The target is a type II toxin-antitoxin system HicA family toxin.

Target sequence: MTFTAKTEKIKSALTSKGFVKEERSKHTFYILVVDGKKTPIHTKLSRGSKEYSKKLLSFMREQLGFEKMRELKDFIECPMSKEEYVRILEERGRI

Starting nanobody binder, numbered sequentially: QVQLVESGGGLVQPGGSLRLSCAASGRNANLDDMNWVRQPPGKGLEWVSGIVDDDNFETYADSVEGRFTIIRDNDKKMVYLQMTSLKTEDTAVYYCAKGPPGLGKRPEDYEGQGTQVTVSS

The two are predicted to dock like this:
Amino acid sequence: MTFTAKTEKIKSALTSKGFVKEERSKHTFYILVVDGKKTPIHTKLSRGSKEYSKKLLSFMREQLGFEKMRELKDFIECPMSKEEYVRILEERGRI
Amino acid sequence: QVQLVESGGGLVQPGGSLRLSCAASGRNANLDDMNWVRQPPGKGLEWVSGIVDDDNFETYADSVEGRFTIIRDNDKKMVYLQMTSLKTEDTAVYYCAKGPPGLGKRPEDYEGQGTQVTVSS
């Protein structure tokens, strides 16, 4: 079974975990801000896409600091809290 | 496999400027997602700046925003870090990296040797 995700679900997850969006000509970028400070953690979404496929989600997984697709799924589908996400990044030295 | 070589570091007085270079080589070298990190003396790695995709979306750590500019030249396979208004706290070994910066990694885990920047009176 192939994991896919709706764009609106991804946007909601990013916002709820502390990402701030920045609009650009081709893409909307999301940058994680922790304690008011920008981090190197970011991802992008193309305008007009309603759903993301496995290939694009795998790239997003890597950008968000995840080692396994299950972690990305938990991030998007919301068992993972903002606090848990930040802890994961700190443990892995990503922030 | 991409190979990265940093250069352009040196000794500079506070308020000075330097331009660091990162040369990419290898069969499939591309610069889609590039970052600068640094290691100050006796401290861990910290992220400095990143540049991503064909929109040239630039990101900066708060400590360098407004003073440093990341520049990408895809034709020459180069990434630069133009540093101005340098401060003593900018003293560090600077590394470039392709993809997400591994801040939990040690300096030896990076592809290049890095380039030393020393800001001192």
């Amino acid at each position: 079974m192939t994991f896919t995700a709706k764009t609106e679900k991804i946007k909601s997850a990013l916002t709820s975990k502390g990402f701030v969006k920045e609009e650009r000509s081709k893409h909307t970028f999301y940058i994680l801000v922790v304690d008011g400070k920008k981090t190197p953690i970011h991802t992008k979404l193309s305008r007009g896409s309603k759903e993301y496929s496995k290939k694009l989600l795998s790239f997003m997984r890597e950008q968000l600091g995840f080692e396994k697709m299950r972690e990305l799924k938990d991030f998007i589908e919301c068992p993972m809290s903002k606090e848990e996400y930040v802890r994961i990044l700190e443990e892995r030295g990503r922030i | 496999q991409v190979q990265l070589v940093e250069s352009g570091g040196g000794l500079v007085q506070p308020g000075g400027s330097l331009r660091l270079s990162c040369a990419a080589s290898g069969r499939n070298a591309n610069l889609d997602d590039m970052n600068w990190v640094r290691q100050p003396p006796g401290k861990g790695l910290e992220w400095v700046s990143g540049i991503v995709d064909d929109d040239n979306f630039e990101t900066y750590a708060d400590s360098v925003e407004g003073r440093f500019t990341i520049i990408r030249d895809n034709d020459k396979k180069m990434v630069y870090l133009q540093m101005t208004s340098l401060k003593t706290e900018d003293t560090a070994v600077y590394y470039c990296a392709k993809g997400p910066p591994g801040l939990g990694k040690r300096p030896e885990d990076y592809e290049g040797q890095g380039t030393q920047v020393t800001v001192s009176s």

Every structure, gain, loss and neutral effect described here is computed rather than measured.

Trial 1. What does D55W do to the starting binder?

Result: It is predicted to be deleterious. Binder Asp55 lies against target Arg24 and Phe29 and hydrogen-bonds to the Lys26 backbone. Bulky tryptophan probably cannot reproduce that bond, but the mutant has no reliable pose to inspect.

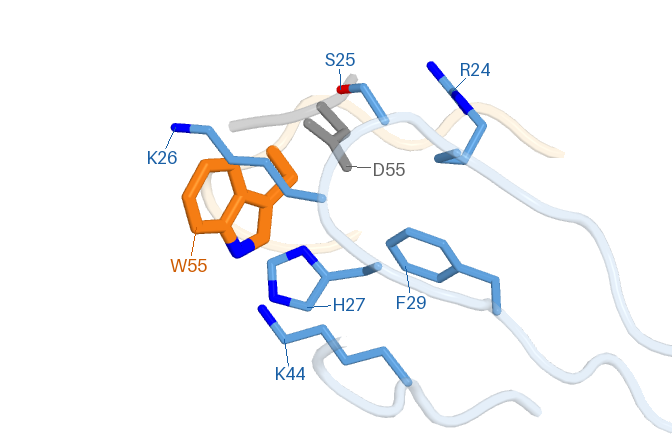
D55W beside target Arg24, Lys26 and Phe29, with the old side chain gray, the new one orange and target residues blue. The close-ups each come from a single predicted structure, whose polar contacts are dashed; the description keeps to bonds found in a majority of the models.

Trial 2. How does the starting binder respond to F57H/T59L/G104D?

Result: It is predicted to bind worse. Originally, binder Phe57 rests on target Glu22, Arg24, Phe29 and Ile31, binder Thr59 also meets Ile31, and binder Gly104 shares a backbone hydrogen bond with target Gly93. The mutant's placement is uncertain, and no single mutation can be blamed.

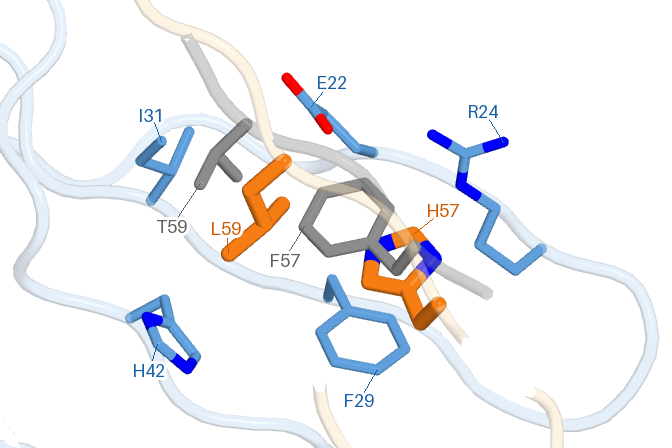
F57H/T59L near target Glu22, Arg24, Phe29, Ile31 and His42.

Trial 3. What follows from lengthening an acidic side chain with D33E?

Result: The mutation is predicted to be strongly beneficial, and this becomes the working design. The contacts do not explain the gain. Binder Asp33 only grazes target His42 and Gln63, Glu33 grazes just His42, and binder Val52 loses its contact with target Phe29.

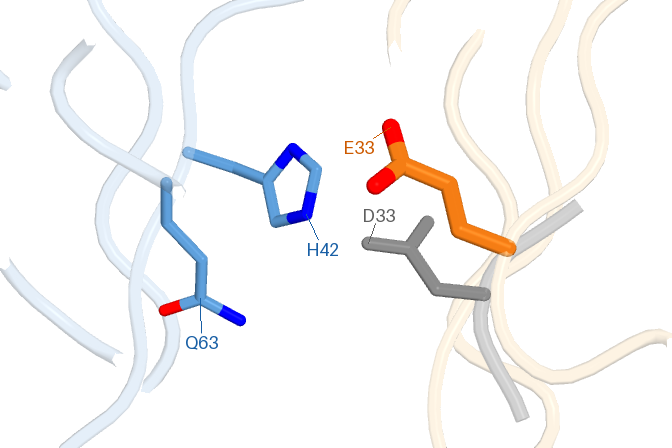
D33E with target His42 and Gln63.

Trial 4. How does L103D affect the working design?

Result: It is predicted to destabilize the complex and is dropped. Binder Leu103 leans on target Ile95 and bonds backbone to backbone with target Gly93, whereas aspartate merely brushes target residues 92 to 94. A short, charged side chain is probably a poor partner for nonpolar Ile95.

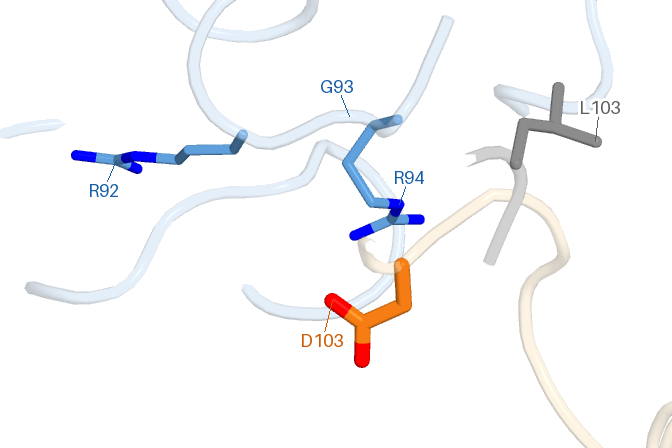
L103D near target Arg92, Gly93 and Arg94, with the old binder laid onto the new pose.

Trial 5. What happens with F57N/P100G/L103T?

Result: The variant is predicted to bind far worse. It replaces the binder side chains that cover the target's Phe29 and Ile31 patch, Arg94 and Ile95, respectively. Losing so much nonpolar surface is a plausible cause, though no dependable pose confirms it.

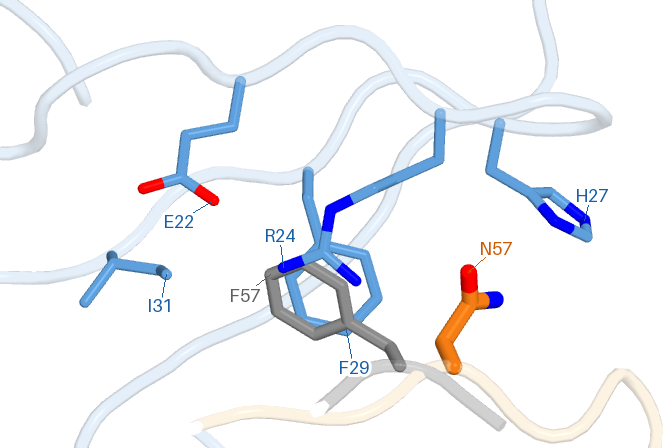
F57N among target Glu22, Arg24, His27, Phe29 and Ile31.

Trial 6. How do the nonpolar substitutions F57L/P100A fare?

Result: They are predicted to be deleterious. Binder Leu57 keeps target Phe29 but no longer reaches Glu22, Arg24 or Ile31, and binder Ala100 hardly meets target Arg94. Binder Gly104 gains a backbone bond to target Gly93, while binder Asp62 loses its bond to the target Lys38 backbone. Leucine seems to lack the breadth of the ring, although its effect is not isolated.

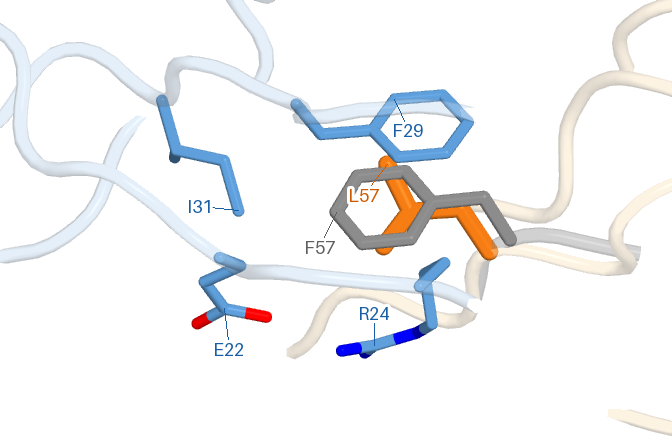
F57L with target Glu22, Arg24, Phe29 and Ile31.

Trial 7. What is the effect of D54E?

Result: It is predicted to be neutral, so the working design stands. Binder Asp54 has no persistent target contact here, while the longer glutamate forms a salt bridge with target Lys44. The cost of shedding water and fixing flexible side chains may offset that attraction.

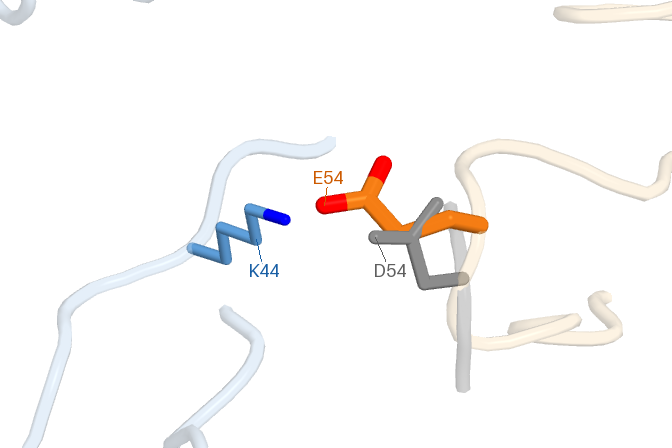
D54E and target Lys44.

Trial 8. What comes of P101S/G102D/G104A?

Result: The set is predicted to destabilize the complex greatly. Binder Pro101 sits on target Pro40, but Ser101 only skims target Glu62. In the binder, Asp102 finds no steady partner and Ala104 makes just glancing contact. Binder Leu103 also loses its bond to target Gly93, and Pro100 and Asp62 lose their target contacts. New packing of binder Leu103 against target Pro40 suggests that the loop has shifted.

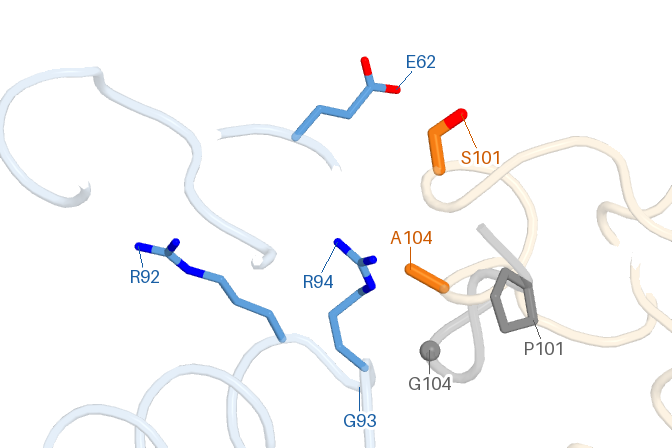
P101S/G104A with target Glu62, Arg92, Gly93 and Arg94, the old binder overlaid on the new pose.

Trial 9. How does E33V/G102N/L103I compare with the working design?

Result: It is predicted to bind about equally well and is not kept. Binder Ile103 preserves the backbone bond to target Gly93 and the contact with Ile95, as might be expected of a leucine isomer. Binder Asn102 adds a hydrogen bond to the target Arg92 backbone. Binder Val33 loses the faint contact with target His42, which binder Phe57 now meets. Small gains and losses may cancel.

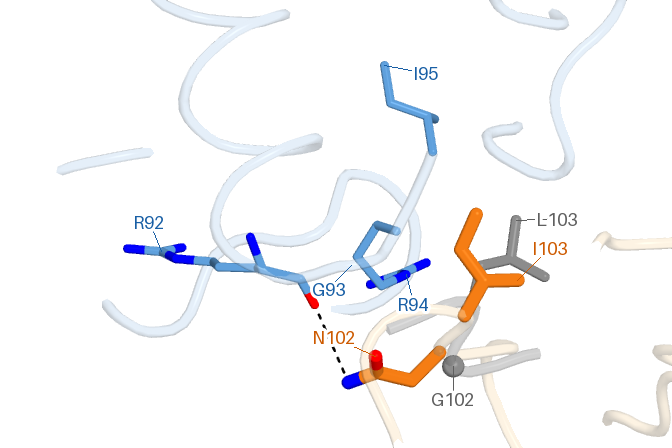
G102N/L103I beside target Arg92, Gly93, Arg94 and Ile95.

Trial 10. What does F57R/P100A do?

Result: The pair is predicted to be strongly deleterious, and the mutant cannot be placed with confidence. Trial 6 shares P100A and suffers less, which points to arginine as worse than leucine at binder position 57. A positive charge probably sits badly among target Phe29, Ile31 and Arg24.

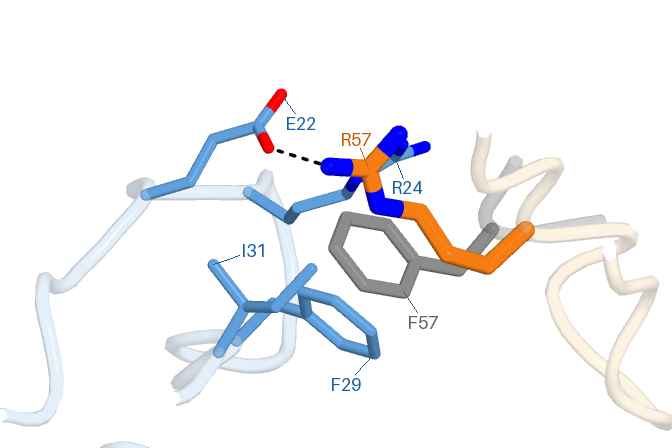
F57R near target Glu22, Arg24, Phe29 and Ile31.

Trial 11. What happens with G104R alone?

Result: The binder is predicted to bind worse. Its Gly104 lightly touches target Gly93, and arginine finds no lasting partner. Binder Leu103 loses both target Gly93 and Ile95, and binder Pro100 leaves target Arg94, although binder Asp62 gains contact with target Lys37. The harm appears to come from disturbing the neighboring residues.

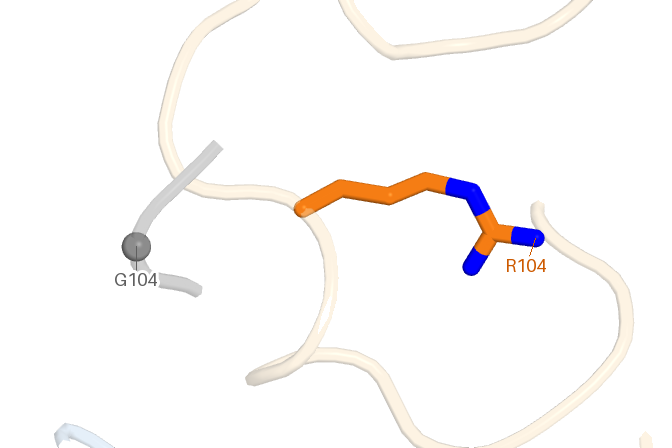
G104R, with the old binder laid onto the new pose and no target residue close enough to draw.

Trial 12. How does D55Y/G102Q/G104K fare?

Result: It is predicted to stabilize the complex and becomes the working design. At binder position 55, tyrosine trades aspartate's hydrogen bond to target His27 and contact with Phe29 for packing against Lys26 and His27. Binder Gln102 makes only light contact. Binder Lys104 lies against target Gly93 and hydrogen-bonds to the Glu90 backbone, finding a partner where arginine did not. That bond may help, but the mutations' shares cannot be separated.

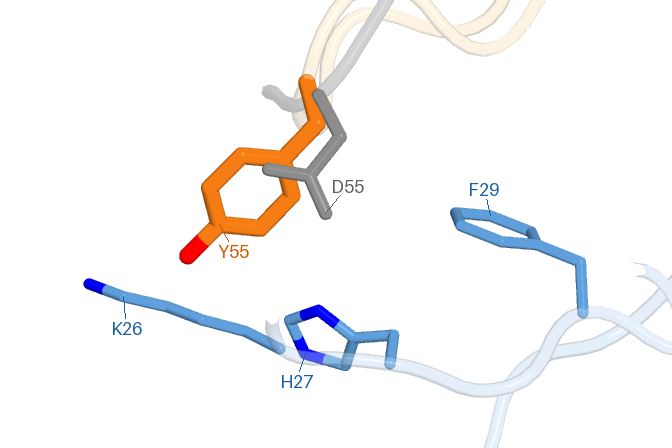
D55Y with target Lys26, His27 and Phe29.

Trial 13. What follows from Y55E/P101V?

Result: The pair is predicted to be beneficial and is carried forward. Binder Glu55 hydrogen-bonds to the backbone of target Ser25, Lys26 and His27 and to the Ser25 and His27 side chains, while resting against Arg24, Lys26 and Phe29. Its carboxylate seems to have the reach and charge for this basic loop. Binder Val101 retains target Pro40 and adds a bond from its backbone to target Arg94, which binder Pro100 releases. Binder Asp54 and Gln102 also gain contacts. Either mutation, or both, could supply the benefit.

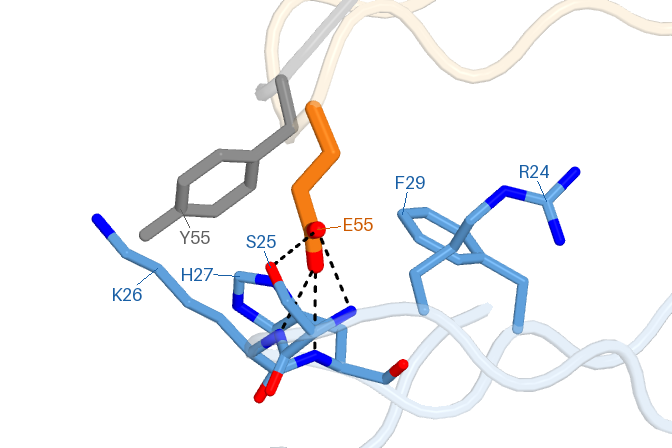
Y55E beside target Arg24, Ser25, Lys26, His27 and Phe29.

Trial 14. What is the effect of introducing a ring with E33F?

Result: It is predicted to be neutral, and the binder keeps Glu33. Phenylalanine settles against target His42, which glutamate scarcely reaches, yet the added contact brings no evident advantage.

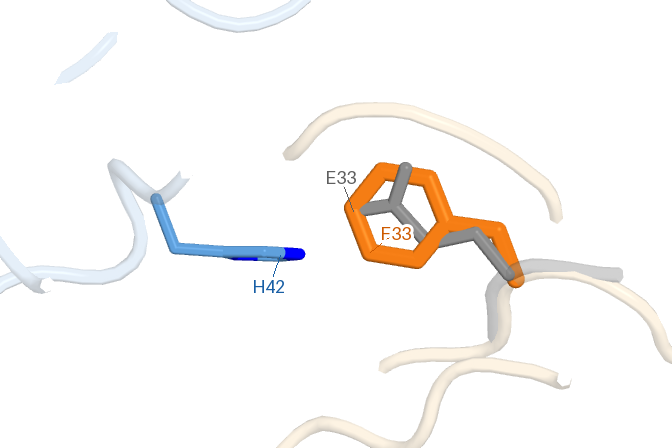
E33F and target His42.

Trial 15. What does removing a charge with D54S do?

Result: Predicted binding is essentially unchanged, so Asp54 stays. In the working design, binder Asp54 now contacts target His27 and Phe29 and forms a salt bridge with Lys44. Serine keeps Phe29 and hydrogen-bonds to Lys44 instead. Together with trial 7, this suggests that a salt bridge here adds little.

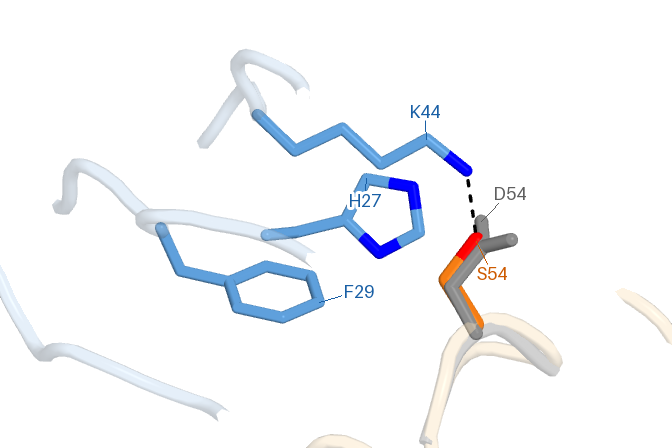
D54S with target His27, Phe29 and Lys44.

Trial 16. How does the working design respond to D54T/E55D/K104E?

Result: It is predicted to bind far worse. Binder Thr54 has no stable contact, and binder Asp53 takes over target Lys44. Binder Asp55 retains only a hydrogen bond to target His27, apparently too short for glutamate's network. Binder Glu104 bonds to the backbone of target Gly93 in place of Glu91, lysine's partner in the working design, and binder Gln102 loses target Arg92 and Gly93. Any of these changes could contribute.

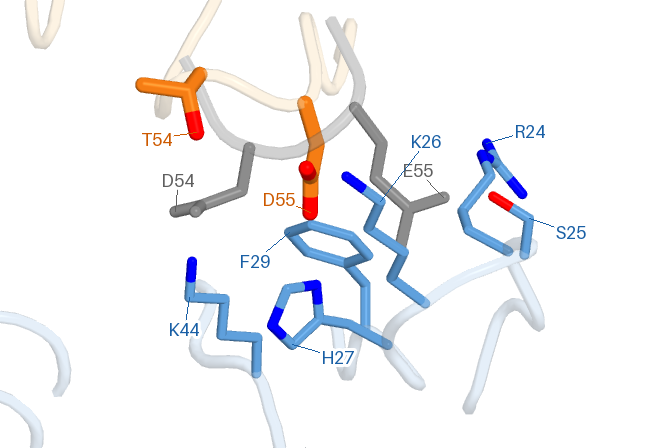
D54T/E55D near target Arg24, Ser25, Lys26, His27, Phe29 and Lys44.

Trial 17. What comes of D54E/V101P/L103A?

Result: The combination is predicted to destabilize the complex severely. Binder Glu54 keeps the salt bridge to target Lys44 but leaves His27 and Phe29. Binder Pro101, which has no backbone NH, loses the bond to target Arg94. Binder Ala103 still bonds to target Gly93 but falls short of Ile95. Binder Phe57 and Gln102 also lose contacts, and gains by Asp53 evidently do not compensate.

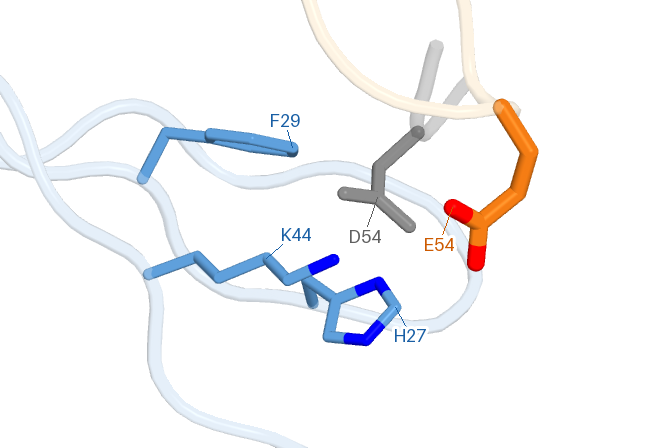
D54E with target His27, Phe29 and Lys44.

The best design overall comes from trial 13. It carries D33E/D55E/P101V/G102Q/G104K, has a confidently modelled interface and is predicted to bind far better than the start.

Final sequence: QVQLVESGGGLVQPGGSLRLSCAASGRNANLDEMNWVRQPPGKGLEWVSGIVDDENFETYADSVEGRFTIIRDNDKKMVYLQMTSLKTEDTAVYYCAKGPVQLKKRPEDYEGQGTQVTVSS

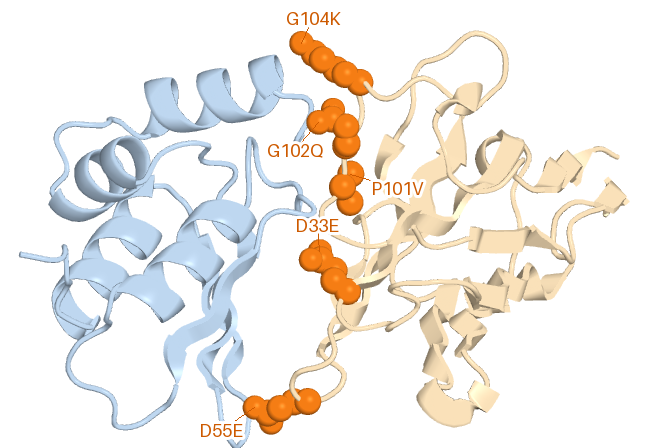
The final complex, with the target pale blue, the binder pale orange and side chains that differ from the start as orange spheres.

The predictions favor a binder that holds two regions of this target. In the first, binder position 57 supplies a broad, nonpolar aromatic ring over the strand residues Phe29 and Ile31, and a glutamate at binder position 55 reaches the target backbone from Ser25 to His27. In the second, binder residues 101 to 104 follow the target's C-terminal segment, largely through hydrogen bonds involving the backbone. Leucine or isoleucine at 103 covers target Ile95, and binder Val101, Gln102 and Lys104 are favored in combination, though none is tested alone. Binder Trp47, Asp62 and Glu65, never varied, engage the target loop from Lys38 to Pro40.

Binder position 54 accepts aspartate, glutamate or serine, while position 33 does better with glutamate than aspartate and tolerates phenylalanine. The predictions argue against smaller or charged residues at binder position 57, tryptophan at 55, aspartate at 103 and arginine at 104, and variants that shorten 103 alongside other mutations also fare poorly.